# Substitutions in a Minibinder against a Macro Domain Protein from *Arsenophonus apicola*

The surface covered here is rich in tryptophan and histidine, edged by basic residues and joined by exposed loop backbone. It belongs to a macro domain-containing protein from *Arsenophonus apicola*, and the binder is a 69-residue minibinder. No binding has been measured for any design below; structures and effects alike are computed.

Target sequence: MHKRIMMKKGDIIHLPVDAIVNAARASLRPGGGVSGAIHRAAGPKLKKLCQQQRHQQGSCQTGRAVITDAGNLPSRKVIHAVGPVWWWGWRATLKQSQLACAYQNSLLLAVEHGLQTIAFPAISTGHYHFPRVLAARIAITTVRDFLKSNHVISQVIFVCFKEKDAAIYRAALDFYLIGENDL

Starting design: MTVREFLEELAADFPQYTLDGLLENAKRDEDGAVHVDALSADGRSRVYVKFAPDEDGDVYPAEFTEEPL

Modelled complex:
């Protein structure tokens, strides 16, 4: 039996899952980091889809997510999730809630669209400055709690590009999934 | 993200500051960093943020303070 929550070190753009999550900005415009890599690999159709989404629905608020087709990516969909900017601990409780919402709303969109396998990057830990260990805790516990009451999603993969992030996620998975034999 | 995009997020998170007030107080230094040192609309608080350039032409907040006067 495969575990429902796992991590991989690698590049999210190569995963043949139902959806990959983009760590998006509210405008949905391409950025640097993982967002840039996703847009480059998906090709110009993804940029057009994001532009259409922006024109029709406006910006995607912090903690929210939207879904698009994936262009040239091997995944079926891209879920564009907007995490919070961390201002040196100001309103930390709100920021933690917004990050949890970004994960939860991404999973809800996946379920609504009949998607069973989802890959997440680290959200908000680049230029948005969310502390990496705290962000990994929120990511893992939010996904854990969602999967305990939802059986449609068969697998969630946390994808870490750099080894230092992978080490953080390995330790957090070991710690926060203690006793979760069904995950 | 650009300086403007971060200041939009800052104004959303700290509504006592206006985007226009933040932008009017943005100054580039000799190393290419952008410093924003602004008062709230009512003058009762102050924000300072330094945006450092990265390799990709984006910026990131390197320093931040927000305090009452």
């Amino acid at each position: 039996m495969h575990k429902r929550i796992m991590m991989k070190k690698g590049d999210i753009i190569h995963l043949p899952v139902d959806a990959i999550v983009n760590a998006a900005r509210a405008s949905l415009r391409p950025g640097g980091g993982v967002s840039g890599a996703i847009h480059r690999a998906a090709g110009p159709k993804l940029k057009k889809l994001c532009q259409q989404q922006r024109h029709q629905q406006g910006s995607c608020q912090t903690g929210r997510a939207v879904i698009t087709d994936a262009g040239n990516l091997p995944s079926r969909k891209v879920i564009h999730a907007v995490g919070p900017v961390w201002w040196w601990g100001w309103r930390a409780t709100l920021k933690q809630s917004q990050l949890a919402c970004a994960y939860q709303n991404s999973l809800l969109l996946a379920v609504e669209h009949g998607l069973q396998t989802i890959a997440f990057p680290a959200i908000s830990t680049g230029h948005y400055h969310f502390p990496r260990v705290l962000a990994a805790r929120i990511a893992i516990t939010t996904v854990r709690d969602f999967l305990k009451s939802n059986h449609v999603i068969s697998q969630v993969i946390f994808v870490c590009f750099k080894e230092k992030d992978a080490a953080i996620y390995r330790a957090a998975l070991d710690f926060y999934l203690i006793g979760e034999n069904d995950l | 993200m650009t300086v403007r995009e971060f200041l939009e997020e800052l104004a959303a998170d700290f509504p006592q500051y206006t985007l226009d007030g933040l932008l009017e107080n943005a100054k580039r230094d000799e190393d290419g960093a952008v410093h924003v040192d602004a008062l709230s609309a009512d003058g009762r608080s102050r924000v300072y943020v330094k945006f450092a350039p990265d390799e990709d032409g984006d910026v990131y907040p390197a320093e931040f303070t927000e305090e009452p006067l």

On the target, W87, W88 and W90 form the aromatic centre of the site, with V85 and H127 to H129 nearby. R25 and K95 supply positive charge. The binder meets this surface with helix 1 and strands 3 and 4. In the starting design, binder residues F6, L10, F14, P61 and F64 cover the tryptophans, E5 pairs with R25, D13 pairs with K95, and D58 hydrogen-bonds to the backbone of G32. This design is the first parent.

## E9D/L10F/E66R

Two of these substitutions lie in helix 1 and one in strand 4. In the parent, E9 packs against V85 and L10 against W87, while E66 has no steady target contact. The mutant is predicted to stabilize the complex, and all three substitutions carry forward. D9 keeps V85 and adds a hydrogen bond to W87, F10 stays on W87, and R66 lightly touches W90. An aromatic ring at position 10 probably suits the tryptophan surface, but the three effects cannot be separated.

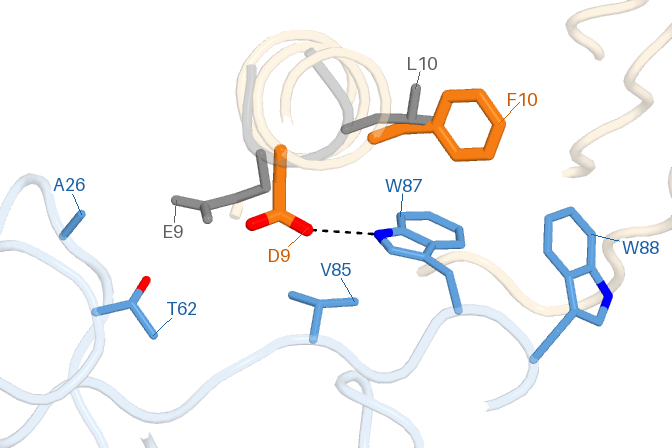
Close-up of E9D and L10F, with the old side chains in gray, the new ones in orange and target residues A26, T62, V85, W87 and W88 in blue. Each close-up shows one of several predicted models, with close polar atoms joined by dashes; the text follows the consensus of the predictions, so the two can differ.

## D56S

D56 sits in a binder loop, where it makes only slight contact with the target's G33. Serine is smaller and uncharged. The substitution brings a predicted gain in affinity and is kept in the next parent. S56 has no steady contact with the target, so the interface does not explain the improvement.

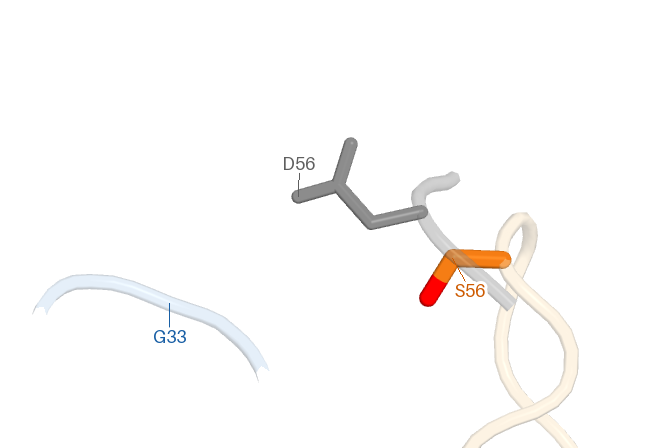
Close-up of D56S near target residue G33.

## P61Y

P61, in strand 4, packs against W87 and W88, and its own backbone hydrogen-bonds to H129. Tyrosine puts a much larger, polar-tipped ring at this point. The mutant is predicted to destabilize the complex severely, and the parent stands. The model settles on no reliable placement, so new contacts cannot be read. Tyrosine's bulk may be hard to accommodate where the compact proline sat.

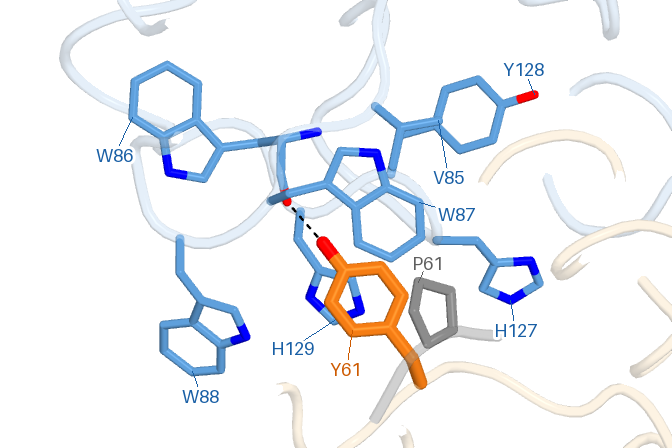
Close-up of P61Y, with target residues V85, W86, W87, W88, H127, Y128 and H129.

## E5K/F14N/V49M

In the parent, E5 on helix 1 forms a salt bridge with R25 and a hydrogen bond with S27. F14, in the loop after the helix, packs on W87, W90 and R91, and V49 in strand 3 lightly touches W87. The triple mutant is expected to reduce affinity drastically, so none of its substitutions is retained. No dependable complex emerges from the prediction. Lysine would place positive charge near R25, and asparagine would remove an aromatic ring from the tryptophans; either could contribute, but neither is isolated.

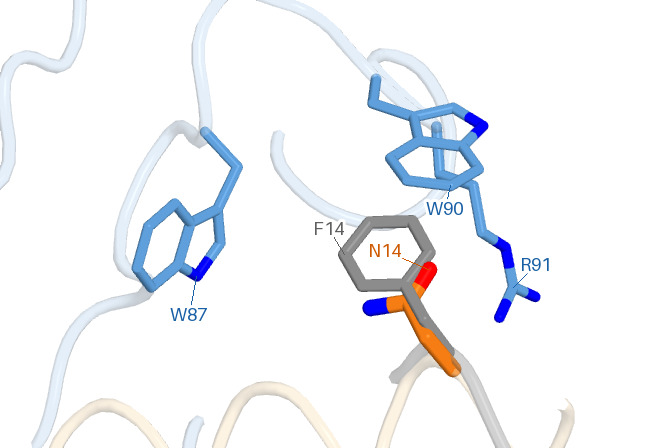
Close-up of F14N laid onto the parent's pose, with target residues W87, W90 and R91.

## E5R

Here position 5 changes alone, and the acidic partner of R25 and S27 becomes basic. A large predicted loss follows, and E5 remains in the parent. R5 still packs against S27, but it now lies close to the target's R29, a residue of like charge. Elsewhere, F6 loses W87 and D54 loses its hydrogen bond to H127. Replacing attraction with repulsion is the likely reason.

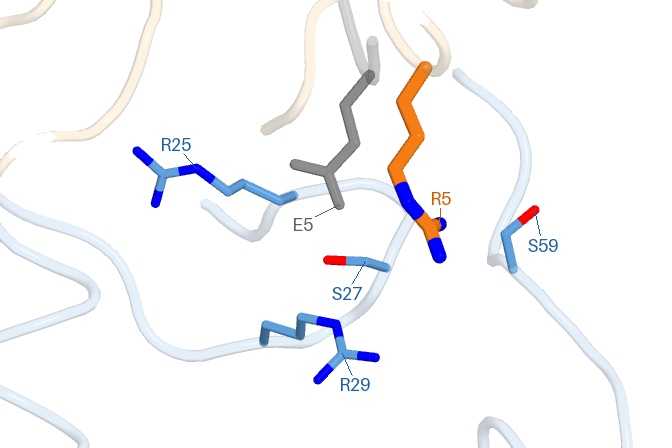
Close-up of E5R, with target residues R25, S27, R29 and S59.

## F6A/T65R

F6 sits on helix 1 against V85, W87 and Y128. T65, in strand 4, has no steady target contact. Together the substitutions are predicted to destabilize the complex, plainly though not as drastically as E5R, and the parent is unchanged. A6 reaches nothing steadily, and neither does R65. Y17 gains W90, but M1 loses R25 and D54 loses H127. The missing phenylalanine surface is a plausible cause, although the pair was not separated.

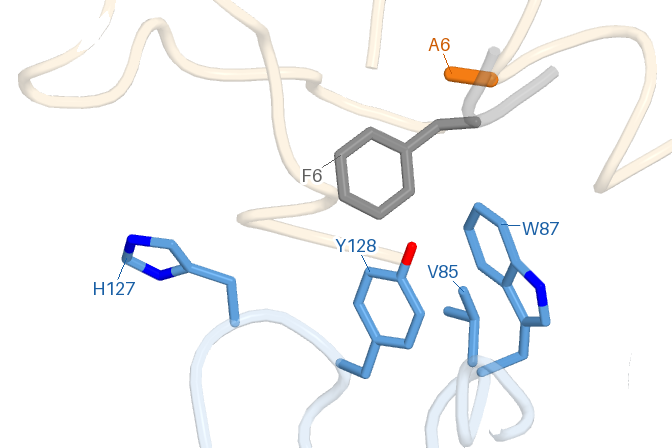
Close-up of F6A, with target residues V85, W87, H127 and Y128.

## E63Y/R66Y

Both positions lie in strand 4. E63 only grazes W88, whereas R66 now packs on W90. The mutant introduces two tyrosines beside this aromatic surface. It is expected to reduce affinity by a wide margin, and E63 and R66 stay. The predicted pose is too uncertain to yield contacts. Aromatic character alone is evidently not sufficient here, but the model does not show why.

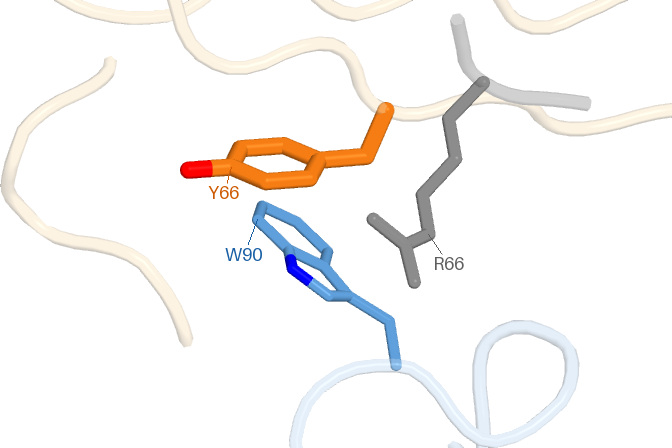
Close-up of R66Y near target residue W90.

## F10W/F64M

F10 packs on W87 and W90 from helix 1, and F64 covers W87, W88 and W90 from strand 4. One substitution enlarges an aromatic side chain; the other replaces one with a flexible, nonpolar chain. The predicted loss is large, and both phenylalanines are retained. W10 contacts W87 and W88, while M64 contacts W87, W88 and H129, so both lose W90. The binder also shifts: M1 leaves R25 and Y128, and E5 loses its salt bridge with R25. New contacts from D13 to R91, V47 to W88 and D54 to the backbone of G32 do not appear to compensate.

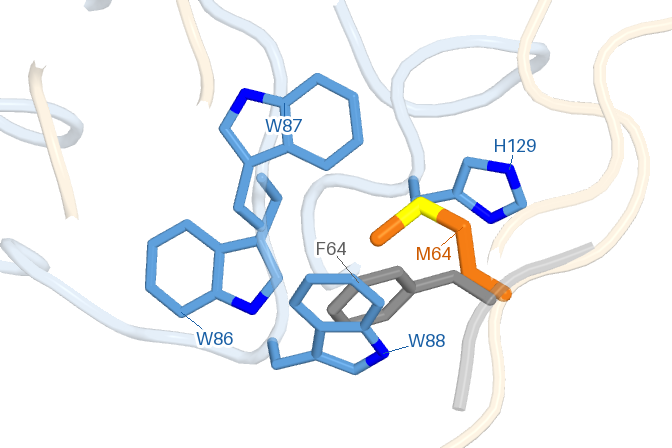
Close-up of F64M with the old binder laid onto the new pose, and target residues W86, W87, W88 and H129.

## D13A

D13, near the end of helix 1, has several roles. It forms a salt bridge with K95, hydrogen-bonds to Q98 and packs on L94, and its backbone hydrogen-bonds to R91. Alanine keeps the backbone but removes the charged group. On its own, this substitution is predicted to destabilize the complex strongly, and D13 stays in the parent. The mutant has no trustworthy pose. Loss of the negative charge opposite K95 is the simplest explanation.

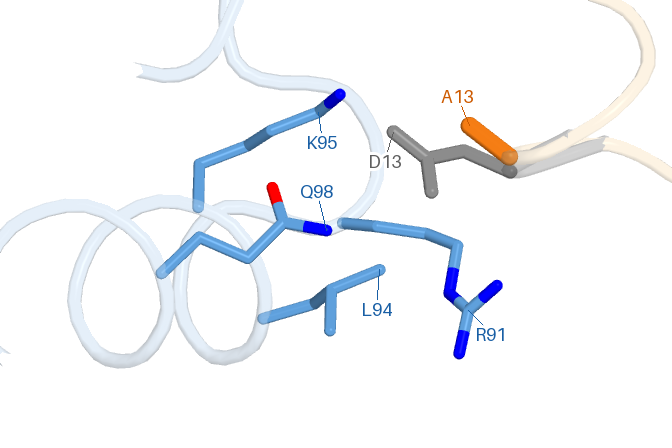
Close-up of D13A laid onto the parent's pose, with target residues R91, L94, K95 and Q98.

## Y17M/V47S/D58E

Y17, in a loop, lightly touches W90, and V47 in strand 3 packs on the same tryptophan. D58, in strand 4, lies beside G31 and G32. The triple mutant shows a steep predicted loss, leaving the parent as it was. M17 and S47 have no steady contact, and E58 makes only marginal contact with R25 and G31. F10 also loses W90, F14 loses R91 and D13 loses L94. Weaker nonpolar cover of W90 may matter, but no single substitution can be blamed.

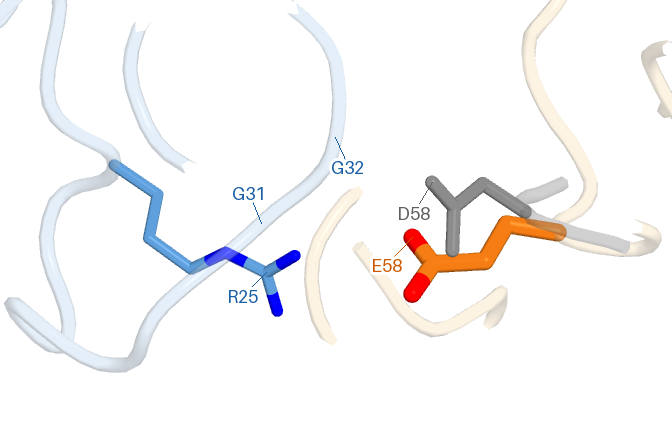
Close-up of D58E, with target residues R25, G31 and G32.

## D9Y/F10I

These neighbours lie on helix 1. D9 hydrogen-bonds to T62 and W87 and packs on V85; F10 packs on W87 and W90. The mutant removes an acid at one position and an aromatic ring at the other. It is expected to reduce affinity greatly, and the parent keeps D9 and F10. The model gives no confident account of how this mutant would sit. Losing the acid's polar contacts, the ring's packing or both could be responsible.

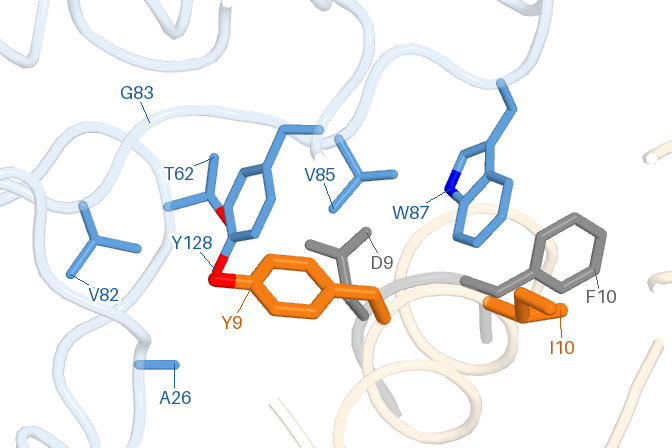
Close-up of D9Y and F10I, with target residues A26, T62, V82, G83, V85, W87 and Y128.

## D9E/N25H

D9 has the contacts just described, while N25 in helix 2 has no steady target contact. Glutamate is one carbon longer than aspartate and returns position 9 to its starting residue, now beside F10. The double mutant is predicted to stabilize the complex, and it becomes the parent. E9 packs on V85, hydrogen-bonds to that residue's backbone and to W87, and forms a salt bridge with K95; the bond to T62 is no longer seen. The longer acid's reach to K95 may help. H25 still touches nothing steadily, and its share of the gain is unknown.

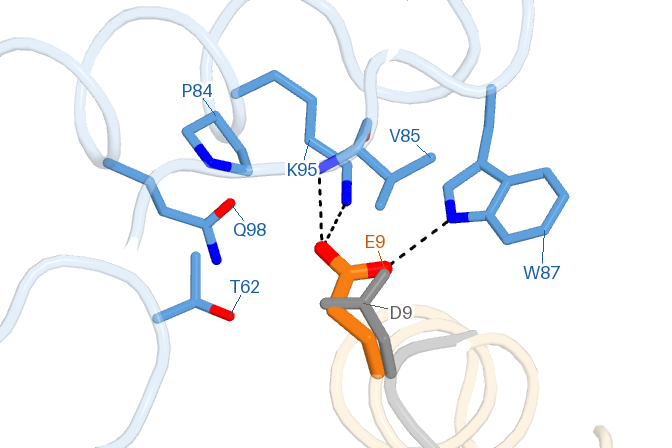
Close-up of D9E, with target residues T62, P84, V85, W87, K95 and Q98.

## A12E/V49I/D58E

A12, on helix 1, has no steady target contact. V49 packs on W87, and D58 hydrogen-bonds to the backbone of G32. The predicted loss is again large, and all three parent residues remain. E12 only brushes R91, I49 keeps W87, and E58 has no steady contact; M1 also loses R25. The lost bond to G32 could contribute, but the substitutions remain entangled.

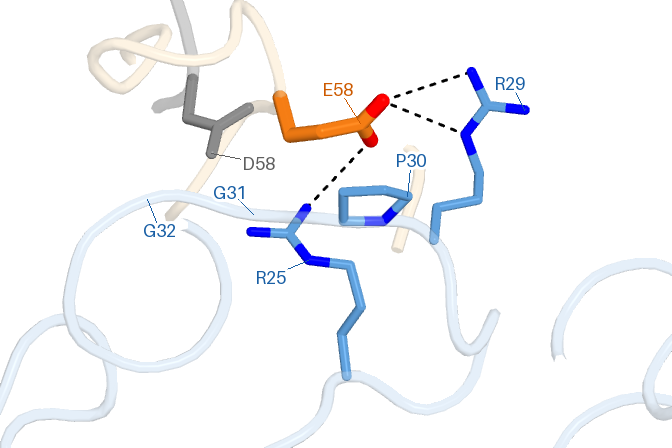
Close-up of D58E, with target residues R25, R29, P30, G31 and G32.

## A12E/A38V

Neither A12 nor A38, the latter in strand 2, steadily touches the target. The mutant adds a charged side chain at one position and a larger nonpolar one at the other. It is predicted to be much weaker than the parent, which is kept. E12 and V38 also lack steady target contacts, so the interface leaves this result unexplained.

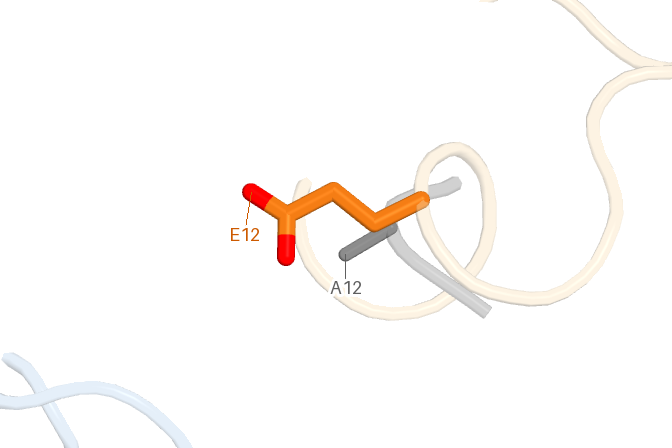
Close-up of A12E, with no target residue close enough to be drawn.

## E9D/A12E/V49I

E9 bonds to the backbone of V85, to W87 and to K95; A12 is free of the target, and V49 packs on W87. The mutant is expected to reduce affinity sharply, and the parent survives unchanged. D9 keeps V85, W87 and K95 but loses the hydrogen bond to the backbone of V85. E12 reaches nothing steadily, I49 stays on W87, and D13 loses Q98. The shorter acid may contribute, though these changes cannot be ranked.

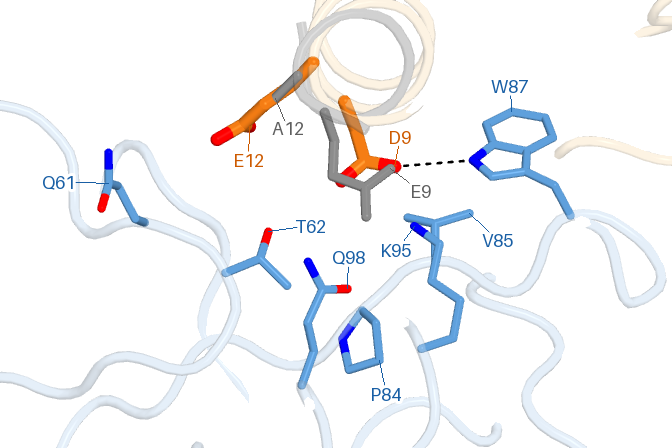
Close-up of E9D and A12E, with target residues Q61, T62, P84, V85, W87, K95 and Q98.

## The best design

The parent left standing is the best design overall. It differs from the starting design by L10F, N25H, D56S and E66R, and is predicted to bind far better, with a confidently modelled interface.

Final design: MTVREFLEEFAADFPQYTLDGLLEHAKRDEDGAVHVDALSADGRSRVYVKFAPDESGDVYPAEFTREPL

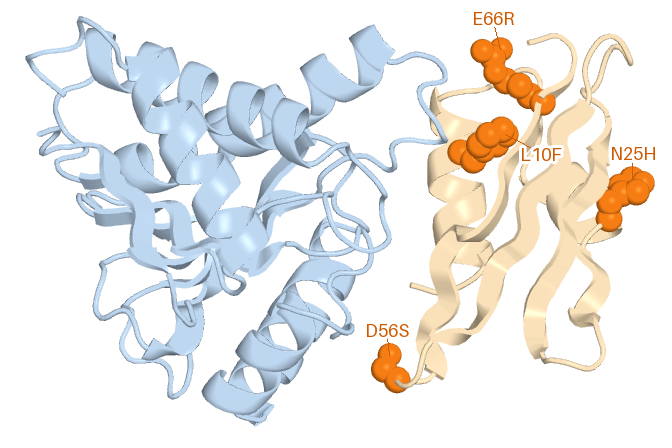
The whole final complex, with the target in pale blue, the binder in pale orange and the side chains that differ from the start as orange spheres.

## What this target wants from a binder

The predictions favor nonpolar, mainly aromatic cover over W87, W88 and W90. Phenylalanine serves at positions 6, 10, 14 and 64, although every replacement tried there came with another change. P61 has firmer support, since tyrosine alone brings a large predicted loss. R66 packs on W90, but its own contribution is not isolated.

Around this centre, the predictions favor acids facing the target's basic residues. E5 suits R25, and a basic side chain there is best avoided. D13 suits K95, and alanine is a poor substitute. Position 9 accepts either acid in improved designs; glutamate has the broader contacts in the final one. D58 appears to suit the backbone of G32, as glutamate occurs there only in much weaker mutants, always in company.

Positions away from the target also matter. S56 improves the prediction without a steady contact, whereas E12 appears in three much weaker combinations and is best treated with caution, though it was never tested alone.